# Side-chain swaps in a nanobody against a bacterial DUF3597 protein

The nanobody covers a mostly helical surface of a bacterial DUF3597 domain-containing protein. The site joins a hydrophobic helix near the N-terminus, an acidic helical stretch, the end of a helix near the C-terminus, and neighbouring loops.

Target sequence: MGILGNIFDKVLHRNKAKAAPAPAPSPAPTQAPTQAAPAPAPAASTPAPQQATETVDVGQVLQEMASLKGDGGGNYQRSIVDLLKLLDLDSSLAARKELADELGVHVAADGSAEQNIALHRAVMDSLAKNGGVVPDSLRQ

Starting binder: QLQLVESGGGLVQAGGSMRLSCAASGSVGDFVMGWHRQAPGKQRELVAAILGKSTEYDDSVKGRFTISRDNTKNTVYLQMNSLKVEDTAVYYCARIFMFRAYGAYWGQGTQVTVSS

Computed backbone of the complex, before any changes:
Amino acid sequence: MGILGNIFDKVLHRNKAKAAPAPAPSPAPTQAPTQAAPAPAPAASTPAPQQATETVDVGQVLQEMASLKGDGGGNYQRSIVDLLKLLDLDSSLAARKELADELGVHVAADGSAEQNIALHRAVMDSLAKNGGVVPDSLRQ
Amino acid sequence: QLQLVESGGGLVQAGGSMRLSCAASGSVGDFVMGWHRQAPGKQRELVAAILGKSTEYDDSVKGRFTISRDNTKNTVYLQMNSLKVEDTAVYYCARIFMFRAYGAYWGQGTQVTVSS
């Protein structure tokens, strides 16, 4: 699995875990009386939850992950190193070089500030291009 | 809007090989790209997907099919080896929106027919 794929998986997995499996909404509660049998016969239940799974709000997902960190996710909004750490991914120079190869981003020396800024932008652009809602503040 | 044009389909005998091409109107390197197929009377199914260096395959084609990408030509490929009659389908190149519930844009498809 490549680094870009891991970034996508972390964002997608966090969103799915937050958005709990939708109950099948029904006119009736899930414990409802059409079940003579206990737990194995589910399911008259509640309305569907919010349509959170229709489009992933990347900004919200990252902000919520950051709120669980003691340092607020550091400077994840602008720093590729802090973004990778927020996602519990390898943030080493070697990992960023592989990510650069995956995205085709080679604007300066590996590990330089210019290269890292370009990597962060390219990751955010890729998330947006693949259907994520990414606020403009993350795409600078 | 990224435009996708498939080519390379046709008739091939079982055990044979074929390579499909998907020419894109722009860069494909940071999109999730894939190949789907639809056999007569069946639903369209994902065959293979690529993002960066990451690839995924349906179990029925693992070891026989290889998805790849040439970013200098904005082209995605599907190399199909050891073809079987059950691989007969219309094959579609797709841009897959991994972060949306409703998400792929398709090319027009190319017919692959595998004869015994």
């Amino acid at each position: 699995m490549g680094i870009l794929g891991n970034i996508f998986d972390k964002v997608l997995h966090r969103n799915k875990a937050k958005a709990a499996p939708a109950p099948a909404p029904s006119p009736a509660p899930t414990q409802a009386p059409t079940q003579a049998a206990p737990a194995p016969a589910p399911a008259a239940s509640t309305p569907a939850p919010q349509q959170a799974t229709e489009t992933v709000d990347v900004g919200q997902v990252l902000q919520e992950m950051a709120s669980l960190k003691g340092d607020g996710g550091g400077n994840y909004q602008r720093s590729i190193v802090d973004l990778l750490k927020l996602l519990d991914l390898d943030s080493s120079l070697a990992a960023r070089k592989e990510l650069a190869d995956e995205l085709g981003v080679h604007v300066a020396a590996d590990g330089s500030a210019e290269q890292n800024i370009a990597l962060h932008r390219a990751v955010m652009d890729s998330l947006a291009k693949n259907g994520g809602v990414v606020p403009d503040s993350l795409r600078q | 809007q990224l435009q996708l044009v498939e080519s390379g389909g046709g008739l091939v005998q079982a055990g044979g090989s074929m390579r499909l091409s998907c020419a894109a109107s722009g860069s494909v390197g940071d999109f999730v790209m894939g190949w789907h197929r639809q056999a007569p009377g069946k639903q369209r199914e994902l065959v293979a997907a690529i993002l960066g260096k990451s690839t995924e395959y349906d179990d029925s084609v693992k070891g026989r099919f290889t998805i790849s990408r040439d970013n200098t030509k904005n082209t995605v490929y599907l190399q199909m080896n050891s073809l079987k009659v059950e691989d007969t389908a219309v094959y579609y190149c797709a841009r897959i929106f991994m972060f949306r519930a409703y998400g792929a844009y398709w090319g027009q498809g190319t017919q692959v027919t595998v004869s015994s």

No experiment stands behind the structures or binding outcomes described here; all are predictions. Residues are numbered sequentially along each chain, without an antibody numbering scheme.

At the start, the binder's CDR1 loop lies against target S126, K129 and N130, while CDR2 reaches target L4, F8 and E102. CDR3 sets M98 and F99 against target F8 and L12. Each mutant is made from the running best and compared with it.

1. The flag on D30S/R100K is a predicted affinity gain. Binder D30 forms a salt bridge with target K129; serine gives this up but still rests on target S126 and keeps the backbone hydrogen bonds to S126 and N130. Binder residue 100 meets target G131 as either arginine or lysine. The pose shifts, and binder A101 trades a backbone hydrogen bond with target E54 for contact with target T53. This mutant alone cannot divide the credit, and both swaps are carried forward.

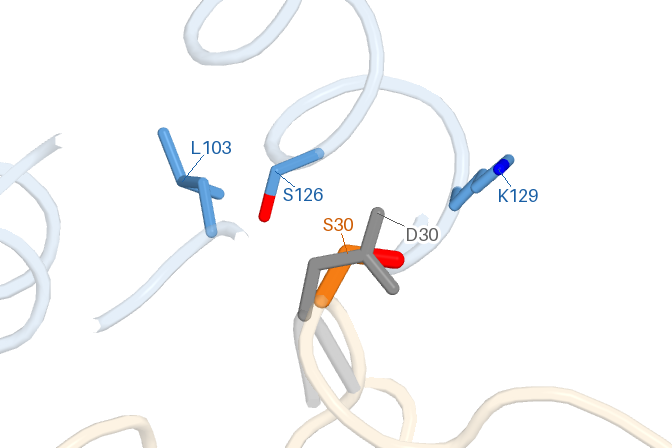
D30S near target L103, S126 and K129, with the old binder laid onto the new pose, the old side chain gray, the new one orange and target residues blue. Each close-up shows one of several predicted models, with close polar atoms joined by dashes; the text goes by what most predictions agree on, which may be fewer bonds.

2. With E56N, the binder is expected to bind more tightly. Neither side chain at this CDR2 position makes lasting contact with the target, so direct contacts do not explain the gain. The pose shifts, and shedding a negative charge may suit a partly acidic surface. N56 joins the running best.

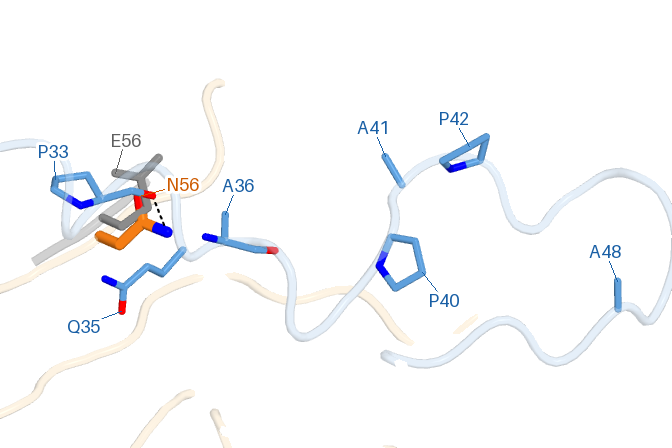
E56N, with target residues including P33, Q35 and A36.

3. K100R against the running best is a tie in predicted binding. Both long, positive side chains lie against target G131 from this CDR3 position. Since restoring arginine makes little difference, D30S probably supplied the first mutant's gain. The running best keeps K100.

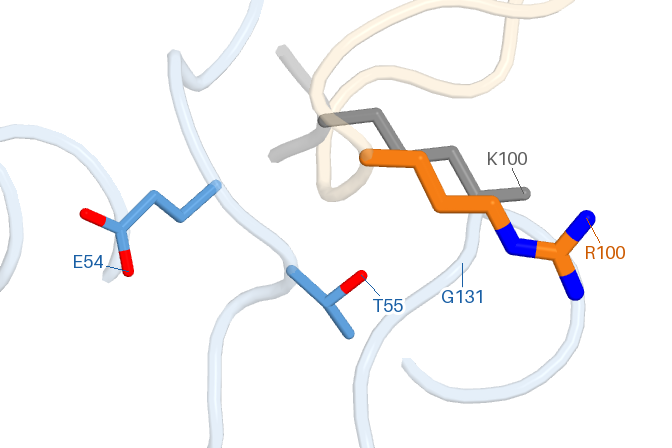
K100R beside target E54, T55 and G131.

4. When S30Y goes into the binder, predicted affinity for the target rises. The backbone hydrogen bonds to target S126 and N130 persist, but where serine rests only on S126, tyrosine spreads across target L103, A122, D125, S126 and K129. A ring with a polar tip plausibly suits this patch, which mixes nonpolar and charged groups. Y30 is carried forward.

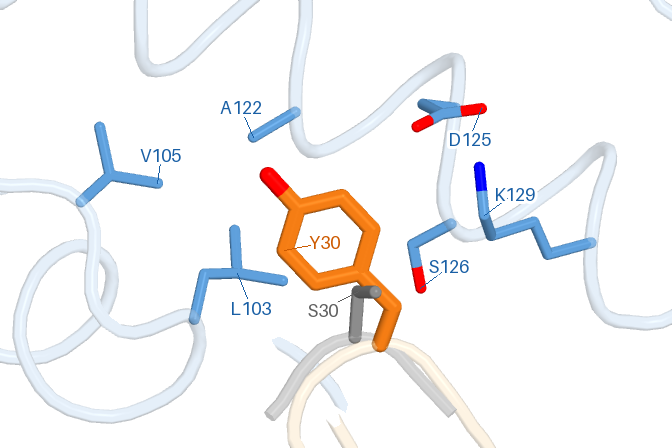
S30Y among target L103, A122, D125, S126 and K129.

5. For the F31W/K100R mutant, computed affinity declines sharply. Binder residue 31, in CDR1, still leans on target K129, and binder residue 100 on target G131, although the pose shifts. K100R alone was neutral earlier, so suspicion falls on F31W. The larger indole may alter how the loop sits, but the contacts show no clear cause. Neither swap is kept.

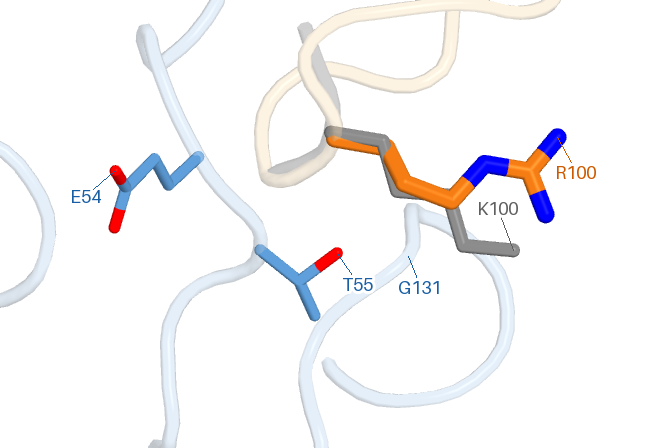
The K100R swap of F31W/K100R, with target E54, T55 and G131.

6. Y30D makes the binder bind the target worse, according to the prediction. Aspartate restores the salt bridge with target K129 and keeps the backbone hydrogen bonds, but loses the ring's broad packing. As the pose shifts, binder K53 leaves target E98, and framework residue R69 loses its hydrogen bond to the backbone of target E102. The charge pair appears a poor exchange for the surface that tyrosine covers. Y30 stays.

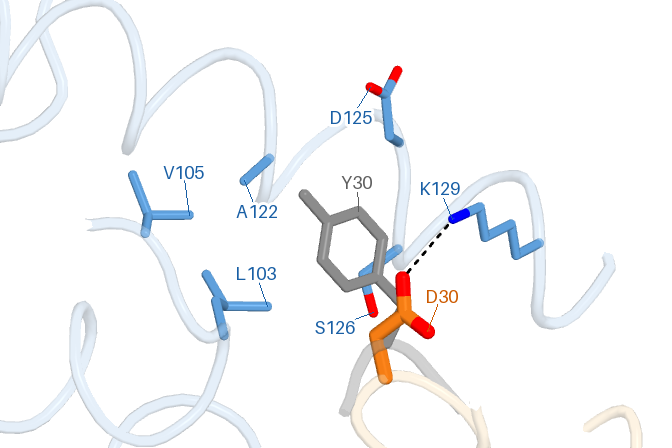
Y30D among target L103, A122, D125, S126 and K129.

7. The flag on K100F is a large predicted affinity loss. Lysine lies against target G131, whereas the phenylalanine mutant cannot be placed reliably on the target, leaving its contacts unknown. Because lysine and arginine serve equally, the position may prefer a flexible, charged side chain to a rigid hydrophobic ring. K100 is retained.

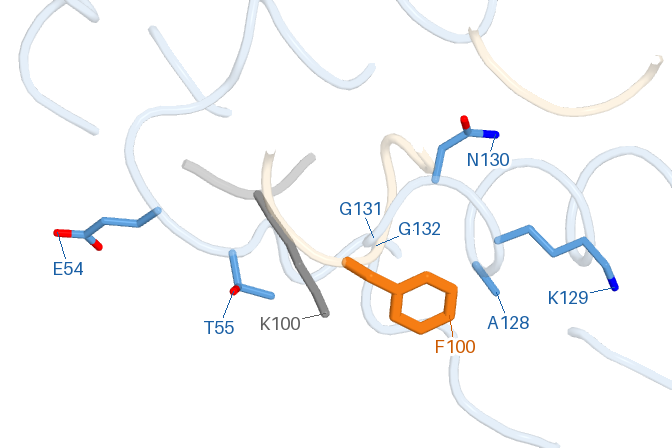
K100F laid onto the earlier design's pose, near target E54, T55 and G131.

8. With G103A, the binder is expected to hold the target more tightly. This CDR3 position has no persistent target contact before or after the swap. The pose shifts and binder A101 parts from target T53, which does not explain a gain. Alanine allows fewer backbone conformations than glycine, so it may steady the loop. A103 enters the running best.

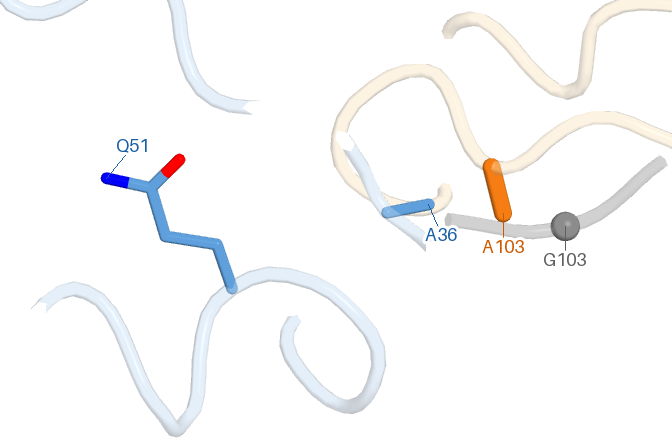
G103A, with target A36 and Q51.

9. F99R against the running best gives a large advantage in predicted binding to the running best. Binder F99, in CDR3, nestles among target F8, V11, L12, V56, L127 and N130 through G132, while its backbone hydrogen-bonds to the backbones of target V56 and N130. The arginine mutant has no dependable pose. Burying a charge among these largely hydrophobic neighbours would probably be costly, and F99 stays.

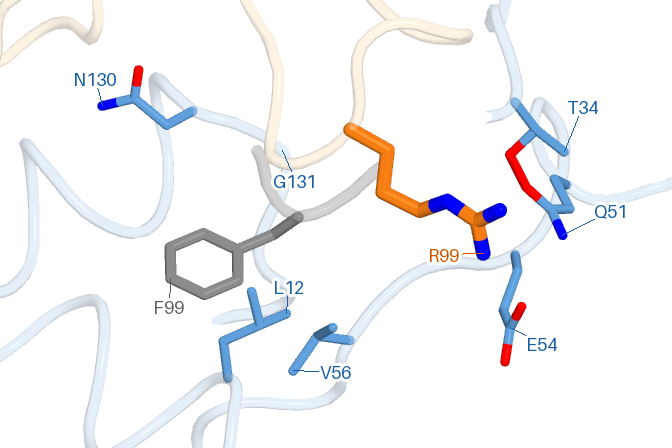
F99R laid onto the earlier design's pose, near target L12, E54, V56 and N130.

10. When G52F/A101G goes into the binder, predicted affinity falls steeply. Binder G52, in CDR2, only grazes target E102, and binder A101, in CDR3, only brushes target A36 and E54. No trustworthy arrangement emerges for the mutant. A ring might crowd CDR2, or glycine might loosen CDR3, but the effects cannot be separated. Both swaps are dropped.

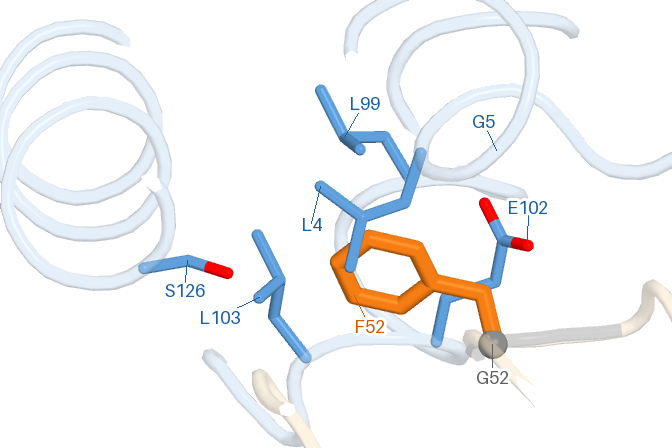
G52F laid onto the earlier design's pose, near target L4, G5, E102 and L103.

11. For the Y30F mutant, modelled affinity declines greatly. The swap removes only the hydroxyl from the ring that covers target L103, A122, D125, S126 and K129, yet the binder's placement becomes uncertain. The contacts do not explain so large an effect, since the hydrogen bonds of Y30 come from its backbone. A wholly nonpolar ring may be ill suited beside target D125 and K129. Y30 is kept.

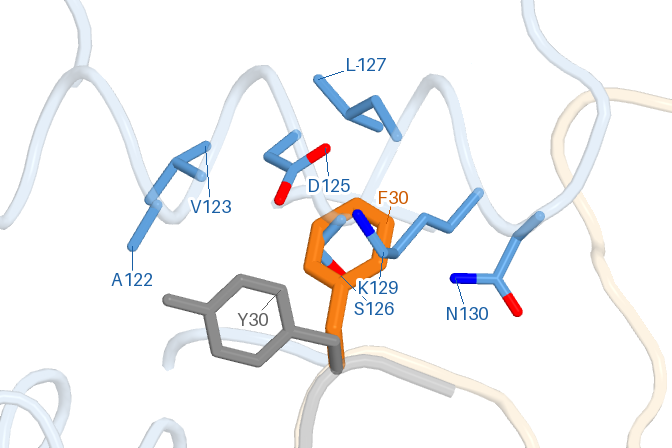
Y30F laid onto the earlier design's pose, near target A122, D125, S126 and K129.

12. Y30N/F99L is predicted to make the binder bind far worse. Asparagine keeps the backbone hydrogen bonds of binder position 30 but loses the tyrosine's packing. Leucine keeps those of binder position 99 but no longer presses against target V11 or N130. In the shifted pose, binder V32 moves its packing from target F8 to N130, and binder R69 loses its bond to target E102. Both smaller side chains cover less surface, so either or both may be responsible. Neither is kept.

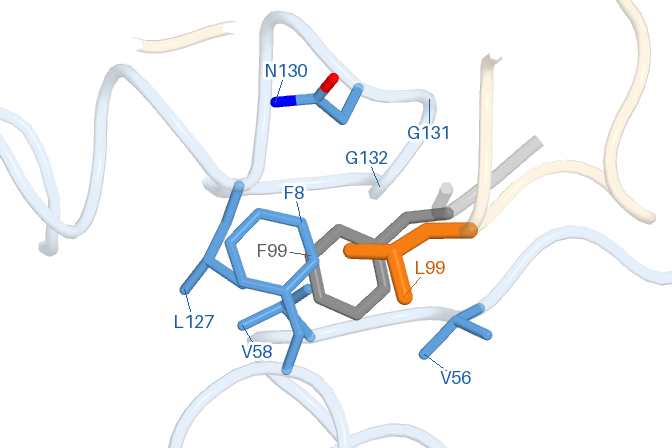
F99L among target F8, V56, L127, N130 and G131.

13. The flag on I96T is a large computed loss of affinity. Binder I96, in CDR3, makes only glancing contact with target N130, and the mutant finds no well-defined pose. So slight a contact hardly explains the result; isoleucine may instead support the loop in a way that the smaller, more polar threonine cannot. I96 remains.

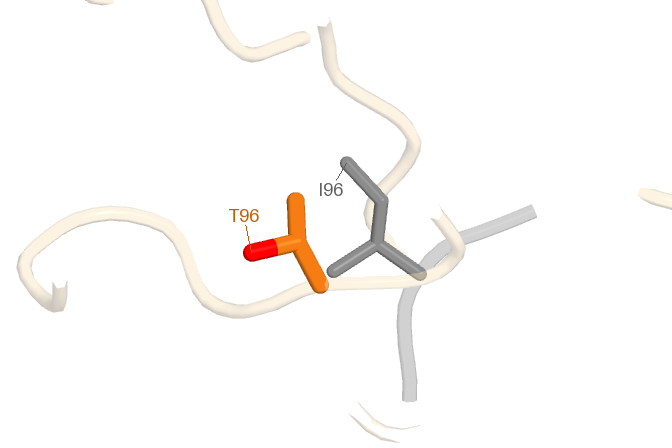
I96T, with no target residue close enough to be drawn.

14. With F97D/A101G, the binder is expected to bind much less tightly. In CDR3, F97 rests on target N130 and A101 skims target A36 and E54; the mutant's contacts cannot be assigned reliably. Replacing a ring with a carboxylate could cost packing, but A101G also appears in mutant 10 and is never tested alone, so the cause stays open. The running best is unchanged.

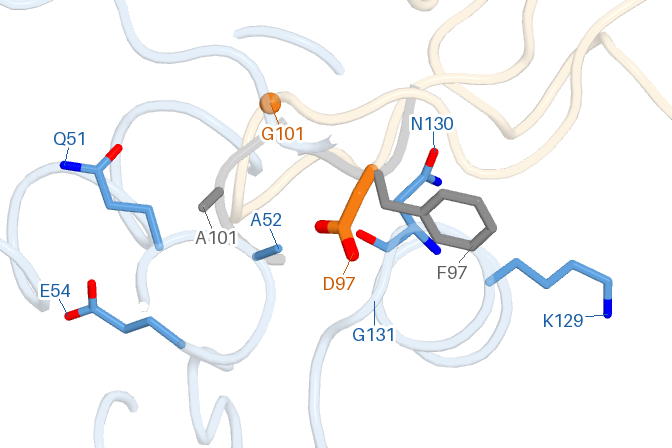
F97D/A101G laid onto the earlier design's pose, near target E54, K129, N130 and G131.

15. F99Y against the running best leaves the running best far ahead in predicted binding. Phenylalanine fits among target F8, V11, L12, V56 and L127, whereas tyrosine yields no credible pose. The pocket probably lacks either room or a hydrogen-bond partner for the hydroxyl, consistent with the arginine result. F99 is retained.

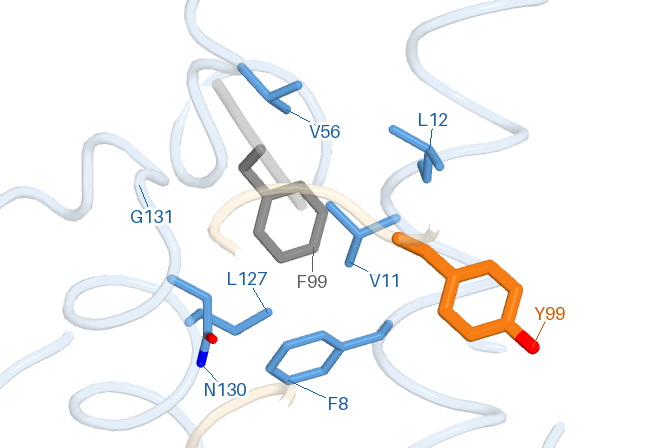
F99Y laid onto the earlier design's pose, among target F8, V11, L12, V56 and L127.

The best design overall is mutant 8, which differs from the start by D30Y/E56N/R100K/G103A. It is predicted to bind far better than the start, and its interface is modelled with confidence.

Final binder: QLQLVESGGGLVQAGGSMRLSCAASGSVGYFVMGWHRQAPGKQRELVAAILGKSTNYDDSVKGRFTISRDNTKNTVYLQMNSLKVEDTAVYYCARIFMFKAYAAYWGQGTQVTVSS

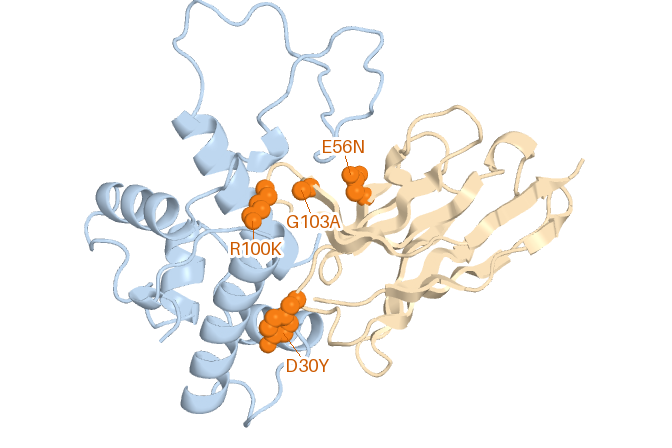
The whole final complex, with the target pale blue, the binder pale orange and the side chains that differ from the start as orange spheres.

The predictions favor a binder with two distinct aromatic anchors: phenylalanine at 99, in the pocket lined by target F8, V11, L12, V56 and L127, and tyrosine at 30, on the mixed patch around target S126. Both also hydrogen-bond through their backbones to target N130. Around them, binder V32, L51 and M98 cover target F8, while binder K53, R69 and N71 hydrogen-bond to target E102.

Elsewhere in the binder, the predictions favor lysine or arginine at 100, asparagine at 56 and alanine at 103, along with keeping I96 and probably F31. They disfavor arginine or tyrosine at 99, aspartate or phenylalanine at 30, and phenylalanine at 100. Binder G52, F97 and A101 change only in pairs, so keeping them is the cautious choice.